The heavy-metal-associated (HMA) domain-containing protein from Gemmatimonadota poses a problem of shape and polarity. The site is a stretch of β-sheet and an adjoining proline-rich loop, where small hydrophobic side chains lie among aromatic rings, serines and arginines. A helical binder has to cover the nonpolar surface while accommodating the polar groups.

Target sequence: MAEPKECGCHVRPLEPKAVPPDRATVTACLAVWGMGCPNCATRVRNALVGLQGVAATYVSLAPPIASVRYDPASVTESDLIAAVAGAAAGTSHEYWARILL

Starting binder: SDNDEVKEEILELIKELAEKWEKYIKKAKKDGNEEELKFFKAFMKALLKKAKEAFDDDDDEAIDELMAILKELLELL

Predicted complex (target, then binder):
Amino acid sequence: MAEPKECGCHVRPLEPKAVPPDRATVTACLAVWGMGCPNCATRVRNALVGLQGVAATYVSLAPPIASVRYDPASVTESDLIAAVAGAAAGTSHEYWARILL
Amino acid sequence: SDNDEVKEEILELIKELAEKWEKYIKKAKKDGNEEELKFFKAFMKALLKKAKEAFDDDDDEAIDELMAILKELLELL
Repeated sequence: MAEPKECGCHVRPLEPKAVPPDRATVTACLAVWGMGCPNCATRVRNALVGLQGVAATYVSLAPPIASVRYDPASVTESDLIAAVAGAAAGTSHEYWARILL
Repeated sequence: SDNDEVKEEILELIKELAEKWEKYIKKAKKDGNEEELKFFKAFMKALLKKAKEAFDDDDDEAIDELMAILKELLELL
């Protein structure tokens, strides 16, 4: 039986990296397109928390919106958008994001 | 004037958004998902704060940005 590489059975929620609370001072909210299942939301969440400087994130599937609290000296808005897009790597999905707030 | 018409449209969009947003809040409460509930409440609070600041400052750029955000959000819902 072939392993379904796009299935969520290989996607574990990651823990945020340690970021001093007084440095993670910005919260961005993003609209996210292309998420069709809970595994997609976990992939996007993992890509965001994988960035050095992201202290917390929440990814909602419905509505497809995410929040990210981060250190603006370490992470830019472009980094957030790129991380969402990169979460689809190795899958047949395509994700993209836009800053809302 | 034109700015007053845009502000009125924004208020109508916020009302429509708030009605739809209540469905997500109620679902998060039913599911006991405290993290999601906090997220939905914080998002709406931030949006309303952005709207109040744009209106108070009469900032045309902020008002236009808010209009675009609201229309995009309503399409996502």

All structures and outcomes here come from computation, and none from experiment. The starting binder has three helices: the first meets the target's loop, the second crosses its sheet, and the third reaches target Trp33 and Arg98. Each design alters the parent sequence, meaning the best binder so far, and is compared with it. Changes always refer to binder residues.

## Design 1: Asn33 and Leu77

Asn33Asp with Leu77Ala scores far below the parent sequence. Binder position 33, in a loop, only grazes target Tyr58 with either side chain. At the binder's tip, alanine loses leucine's contact with target Pro63. Either the added charge or the lost contact could be responsible.

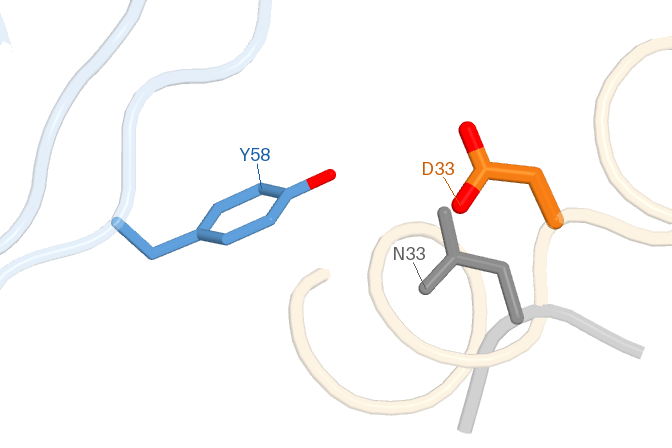
Asn33Asp beside target Tyr58, with the old side chain in gray, the new one in orange and target residues in blue. The close-ups each come from a single predicted structure, whose polar contacts are dashed; the discussion ignores those that don't recur across predictions.

## Design 2: Glu36, Phe39 and Leu76

Together, Glu36Gln, Phe39Leu and Leu76Val are expected to hurt. In helix 2, Gln36 adds hydrogen bonds to target Ser60 and the Ala62 backbone, but Leu39 gives up the ring's contacts with target Ser60, Ala66 and Ser67. In helix 3, the shorter Val76 no longer reaches target Ala31. The lost packing may outweigh the new bonds.

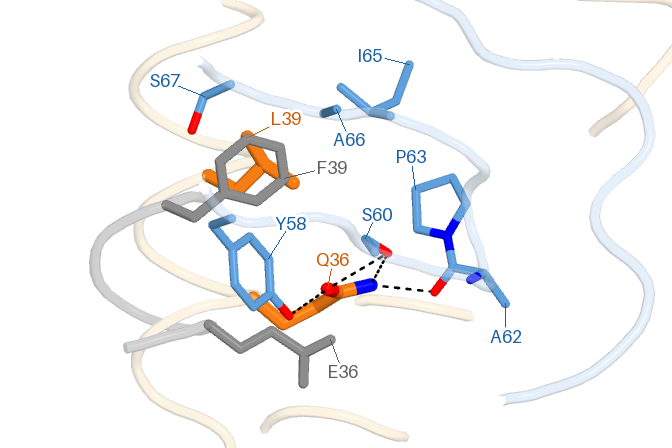
Phe39Leu and Glu36Gln near target Tyr58, Ser60, Ala62 and Ile65.

## Design 3: Glu36, Ala68 and Leu76

Glu36Leu, Ala68Met and Leu76Ile are predicted to be harmless as a set, with no gain either. Leu36 trades a hydrogen bond to target Tyr58 for nonpolar contact with that ring and Pro63, while Met68 finds no lasting partner. Ile76 keeps target Trp33 and Pro64 but misses Ala31, so that loss can apparently be tolerated. The parent sequence stays.

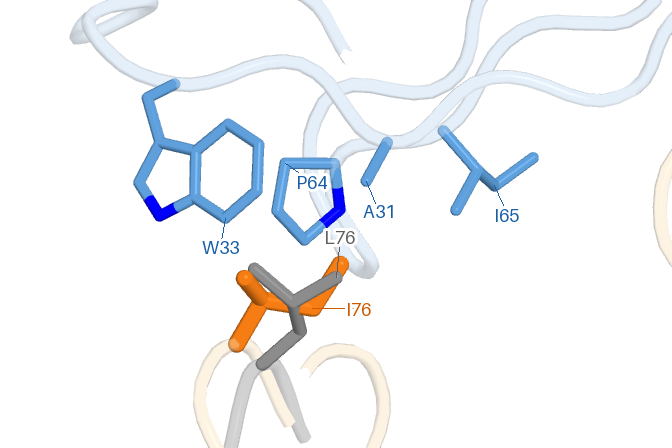
Leu76Ile among target Ala31, Trp33, Pro64 and Ile65.

## Design 4: Phe40 and Phe43

Phe40Thr with Phe43Val comes out ahead in the prediction. Both remove large rings from helix 2. Thr40 still touches target Pro63, and Val43 retains only target Ile65, letting go of Cys29, Leu100 and Leu101. Binder Glu36 gains a hydrogen bond to target Ser60. Smaller side chains may let the helix sit more comfortably against the sheet. Both changes are carried forward.

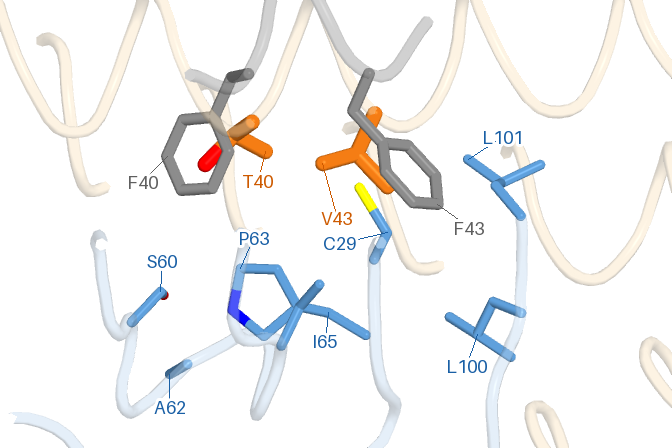
Phe43Val and Phe40Thr facing target Cys29, Pro63, Ile65, Leu100 and Leu101.

## Design 5: Glu35, Ala46 and Leu76

With Glu35Asn, Ala46Met and Leu76Met, the binder is less likely to bind, by the model. Asn35 stays against target Tyr58, Met46 adds target Cys29 to its contact with Leu101, and Met76 keeps leucine's partners. The contacts do not explain the drop, though flexible methionines generally cost entropy to hold in place.

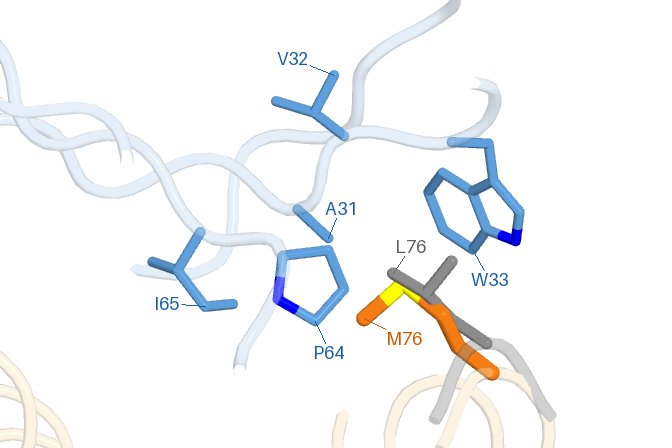
Leu76Met next to target Ala31, Trp33 and Pro64.

## Design 6: Trp21, Glu36 and Ala42

The combination of Trp21Phe, Glu36Ser and Ala42Ile falls far behind in the prediction. In helix 1, the smaller Phe21 keeps target Ile65 but loses Pro63, a natural partner for a broad aromatic face. Ser36 forfeits the hydrogen bonds to target Tyr58 and Ser60, and position 42 has no stable contact before or after. Either loss could matter.

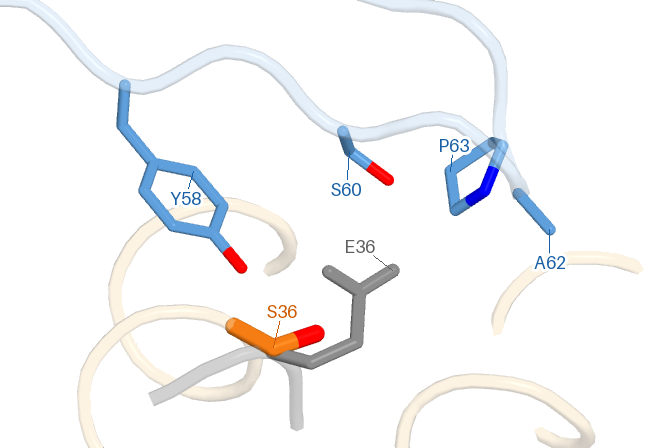
Glu36Ser near target Tyr58 and Ser60.

## Design 7: Lys38 and Ala46

Lys38Met plus Ala46Met is predicted to be harmful. Neither side chain at 38 holds on to the target, and Met46 touches target Leu101 just as alanine does. Met46 has now appeared in two losing designs, which hints that bulk is unhelpful there, although the contacts offer no cause.

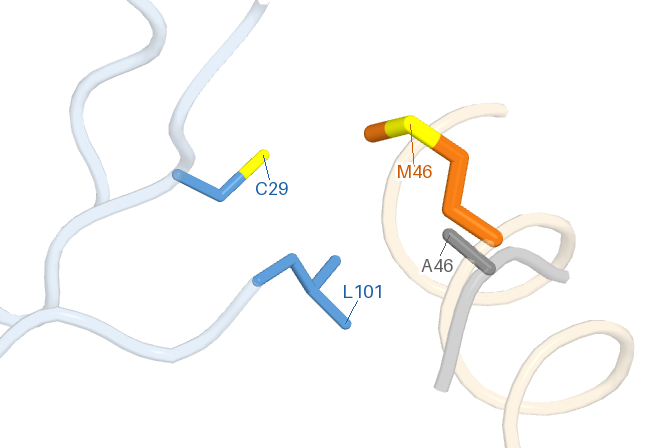
Ala46Met beside target Cys29 and Leu101.

## Design 8: Phe39, Ala68 and Ile69

Phe39Leu, Ala68Glu and Ile69Glu together score below the parent sequence. Leu39 leaves target Tyr58 and Ser60 while picking up Ala66. In helix 3, Glu68 makes no lasting contact, and Glu69 abandons isoleucine's hydrophobic contact with target Leu100 and merely brushes Arg98. Placing acids near an arginine does not guarantee a salt bridge.

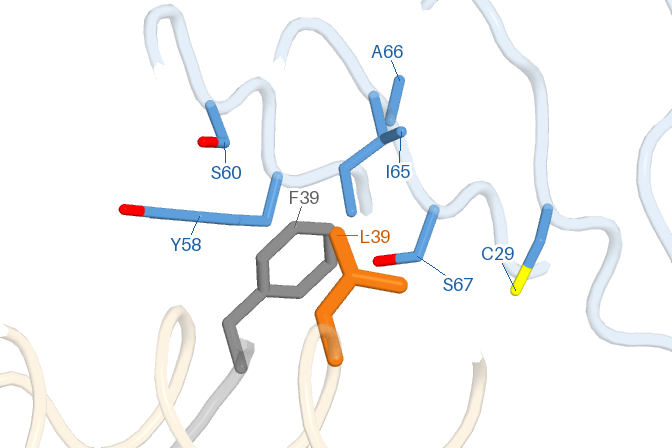
Phe39Leu over target Tyr58, Ser60, Ile65, Ala66 and Ser67.

## Design 9: Glu35, Phe39 and Leu47

Glu35Asn, Phe39Ala and Leu47Val are jointly expected to help. Asn35 keeps target Tyr58, while Val47 nearly withdraws from target Leu101. Ala39 touches target Tyr58 and Val59 in place of the ring's wider footprint. Elsewhere, binder Lys38 now reaches target Tyr58 and binder Thr40 reaches target Ile65. This suggests that helix 2 settles closer with alanine, something the still bulky leucine may not allow. All three changes enter the parent sequence.

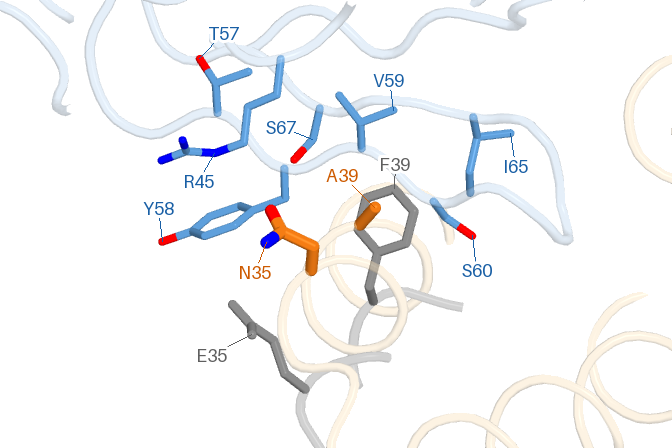
Phe39Ala and Glu35Asn around target Arg45, Tyr58, Val59 and Ser60.

## Design 10: Val43 and Leu76

Val43Ile with Leu76Phe is expected to hurt badly. Ile43 touches target Cys29 and Ile65, as valine does in this parent sequence, and Phe76 adds Ile65 to leucine's partners. However, binder Ala39 loses target Val59, and binder Thr40 loses target Pro63 and Ile65. The added bulk may prop helix 2 away from the surface.

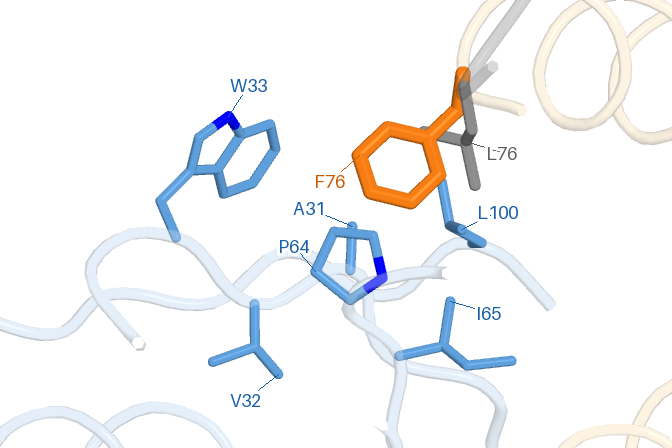
Leu76Phe among target Ala31, Trp33, Pro64 and Ile65, with the old binder laid onto the new pose.

## Design 11: Asn35 and Leu76

The model makes binding much less likely with Asn35Ile and Leu76Pro. Ile35 maintains contact with target Tyr58, but Pro76 loses target Ala31, Trp33 and Pro64 altogether. Proline lacks a backbone amide hydrogen and may distort the end of helix 3, making it the likelier cause.

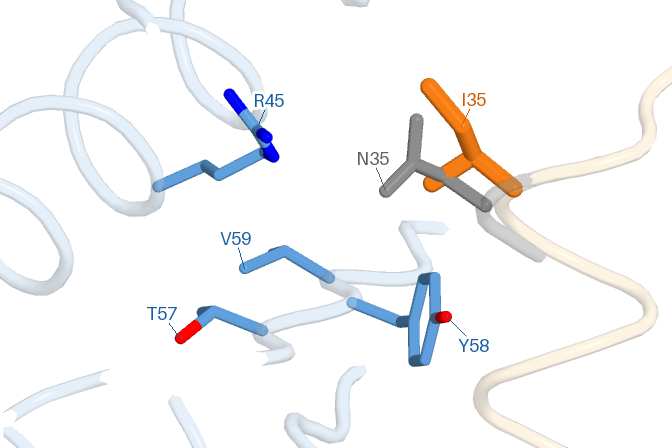
Asn35Ile near target Arg45 and Tyr58.

## Design 12: Lys38 and Leu76

Lys38Gln and Leu76Tyr together score far below the parent sequence. Gln38 drops lysine's contact with target Tyr58. Tyr76 forms a hydrogen bond to the target's Val32 backbone but loses Ala31, and the binder shifts position. As with phenylalanine, the ring may be too large for this niche.

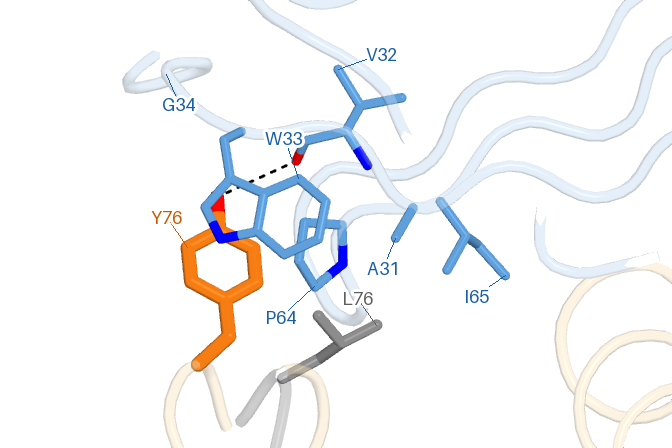
Leu76Tyr beside target Ala31, Val32, Trp33 and Pro64.

## Design 13: Ala39 and Ala42

Ala39Gly with Ala42Glu is predicted to be very harmful. Gly39 only skims the sheet, where alanine rests against target Tyr58 and Val59. Glu42 makes firmer contact with target Ser67 but gains no charged partner. Shrinking probably has a limit, since glycine removes the last methyl group and tends to destabilize helices.

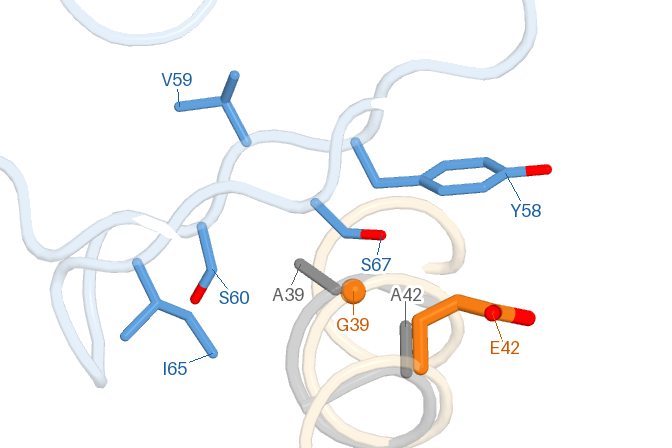
Ala39Gly and Ala42Glu opposite target Tyr58, Val59, Ile65 and Ser67.

## Design 14: Glu36 and Ala42

Glu36Ser with Ala42Ile scores above the parent sequence, and both changes are kept. Ser36 exchanges glutamate's hydrogen bond to the target's Leu61 backbone for one to Ser60. Ile42 rests against target Tyr58 and Ser67, where alanine hardly reaches the surface.

The same pair lost in design 6, which also carried Trp21Phe and still had Phe39. Removing that ring may have opened room for isoleucine, or keeping Trp21 may make the difference.

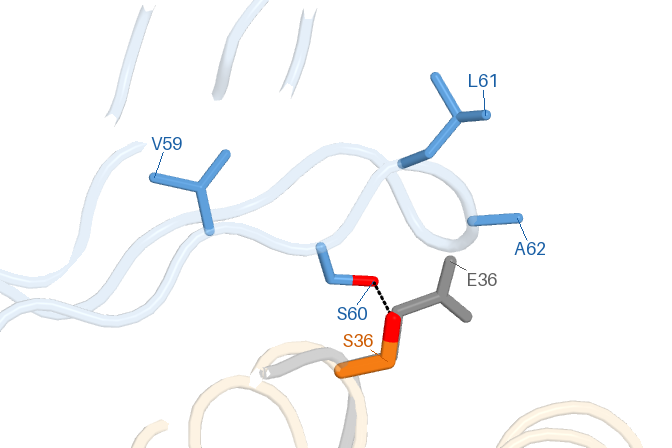
Glu36Ser next to target Ser60 and Leu61.

## Design 15: Asn35, Ile42 and Leu76

Asn35Lys, Ile42Met and Leu76Ala come out far behind in the prediction. The binder adopts a different pose, with Lys35 at target Arg98, Met42 at Trp33 and Pro64, and Ala76 at Cys29. In the parent sequence, Asn35 forms a hydrogen bond to target Arg45, which lysine would tend to repel. Losing that bond along with Leu76's hydrophobic anchor could explain the move.

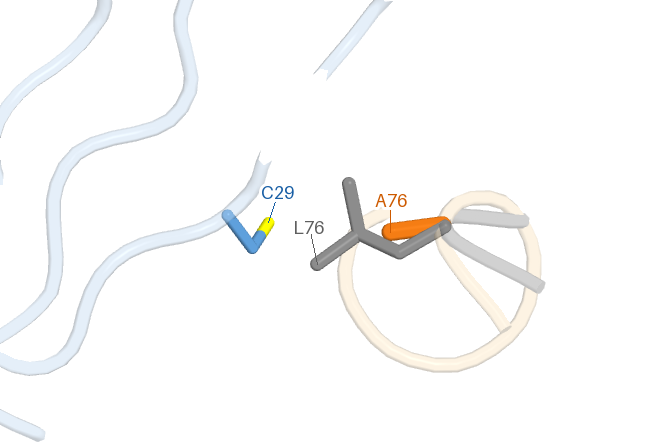
Leu76Ala with target Cys29, showing the old binder laid onto the new pose.

## Design 16: Glu65 and Leu77

Glu65Arg with Leu77Ala scores about level with the parent sequence, which is retained. Binder position 65, in helix 3, has no lasting target contact with either charge. Ala77 loses target Pro63 and Pro64 at little apparent cost. This casts suspicion on Asn33Asp in design 1, though the parent sequences differ.

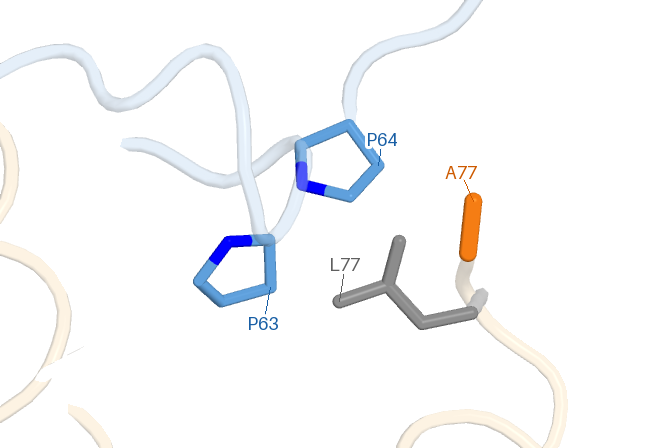
Leu77Ala beside target Pro63 and Pro64.

## Design 17: Asn35 and Glu72

Asn35Leu plus Glu72Arg makes the binder far less likely to bind, by the model. Leu35 touches target Arg45 and Tyr58 but cannot supply asparagine's hydrogen bond. In helix 3, Arg72 replaces a salt bridge to target Arg98 with a close pair of positive charges. Both target arginines lose a polar partner, which plausibly explains the fall.

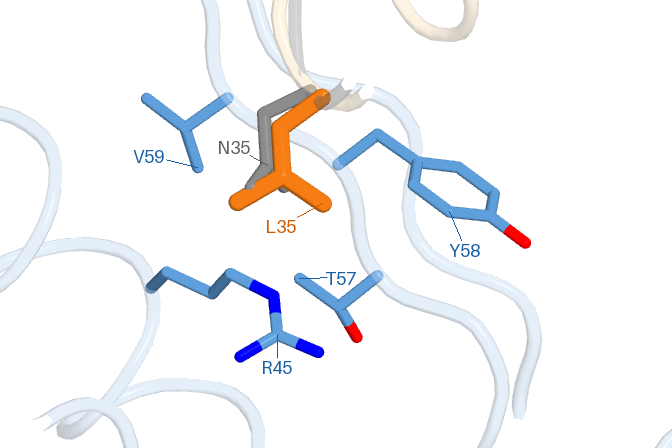
Asn35Leu near target Arg45 and Tyr58.

## What this target wants

Design 14 is the best overall and scores far above the starting binder, with a confidently predicted interface. It carries Glu35Asn, Glu36Ser, Phe39Ala, Phe40Thr, Ala42Ile, Phe43Val and Leu47Val, all in helix 2.

Final binder: SDNDEVKEEILELIKELAEKWEKYIKKAKKDGNENSLKATKIVMKAVLKKAKEAFDDDDDEAIDELMAILKELLELL

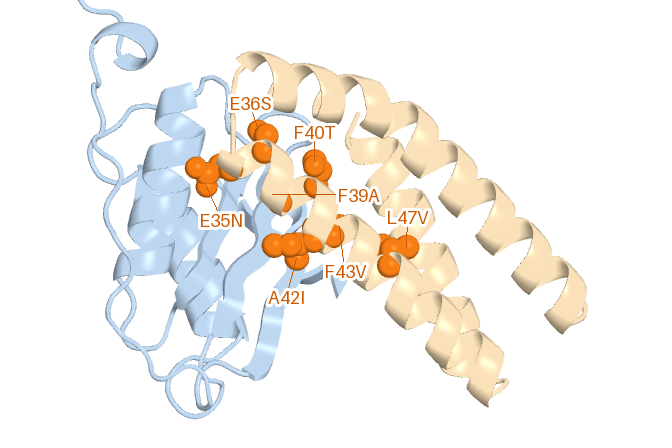
The final complex, with the target in pale blue, the binder in pale orange and side chains that differ from the start as orange spheres.

Because changes always came in groups, the preferences at single positions are inferences. The predictions favor compact side chains where helix 2 crosses the target's Tyr58 and Ile65: alanine at binder position 39, threonine at 40 and valine at 43, with isoleucine alongside at 42.

Around these, they favor keeping the binder's Trp21 against target Pro63, Ile69 against target Leu100, and Leu76 against target Ala31, Trp33 and Pro64. Isoleucine seems tolerable at 76, and Leu77 appears dispensable in the final binder. The favored polar pairs are binder Asn35 with target Arg45, binder Ser36 with target Ser60, and binder Glu72 with target Arg98.

The predictions argue against large rings on the central face of helix 2, glycine at 39, methionine at 46, and aromatic, very small or helix-breaking residues at 76. They also disfavor positive charge facing the target's arginines.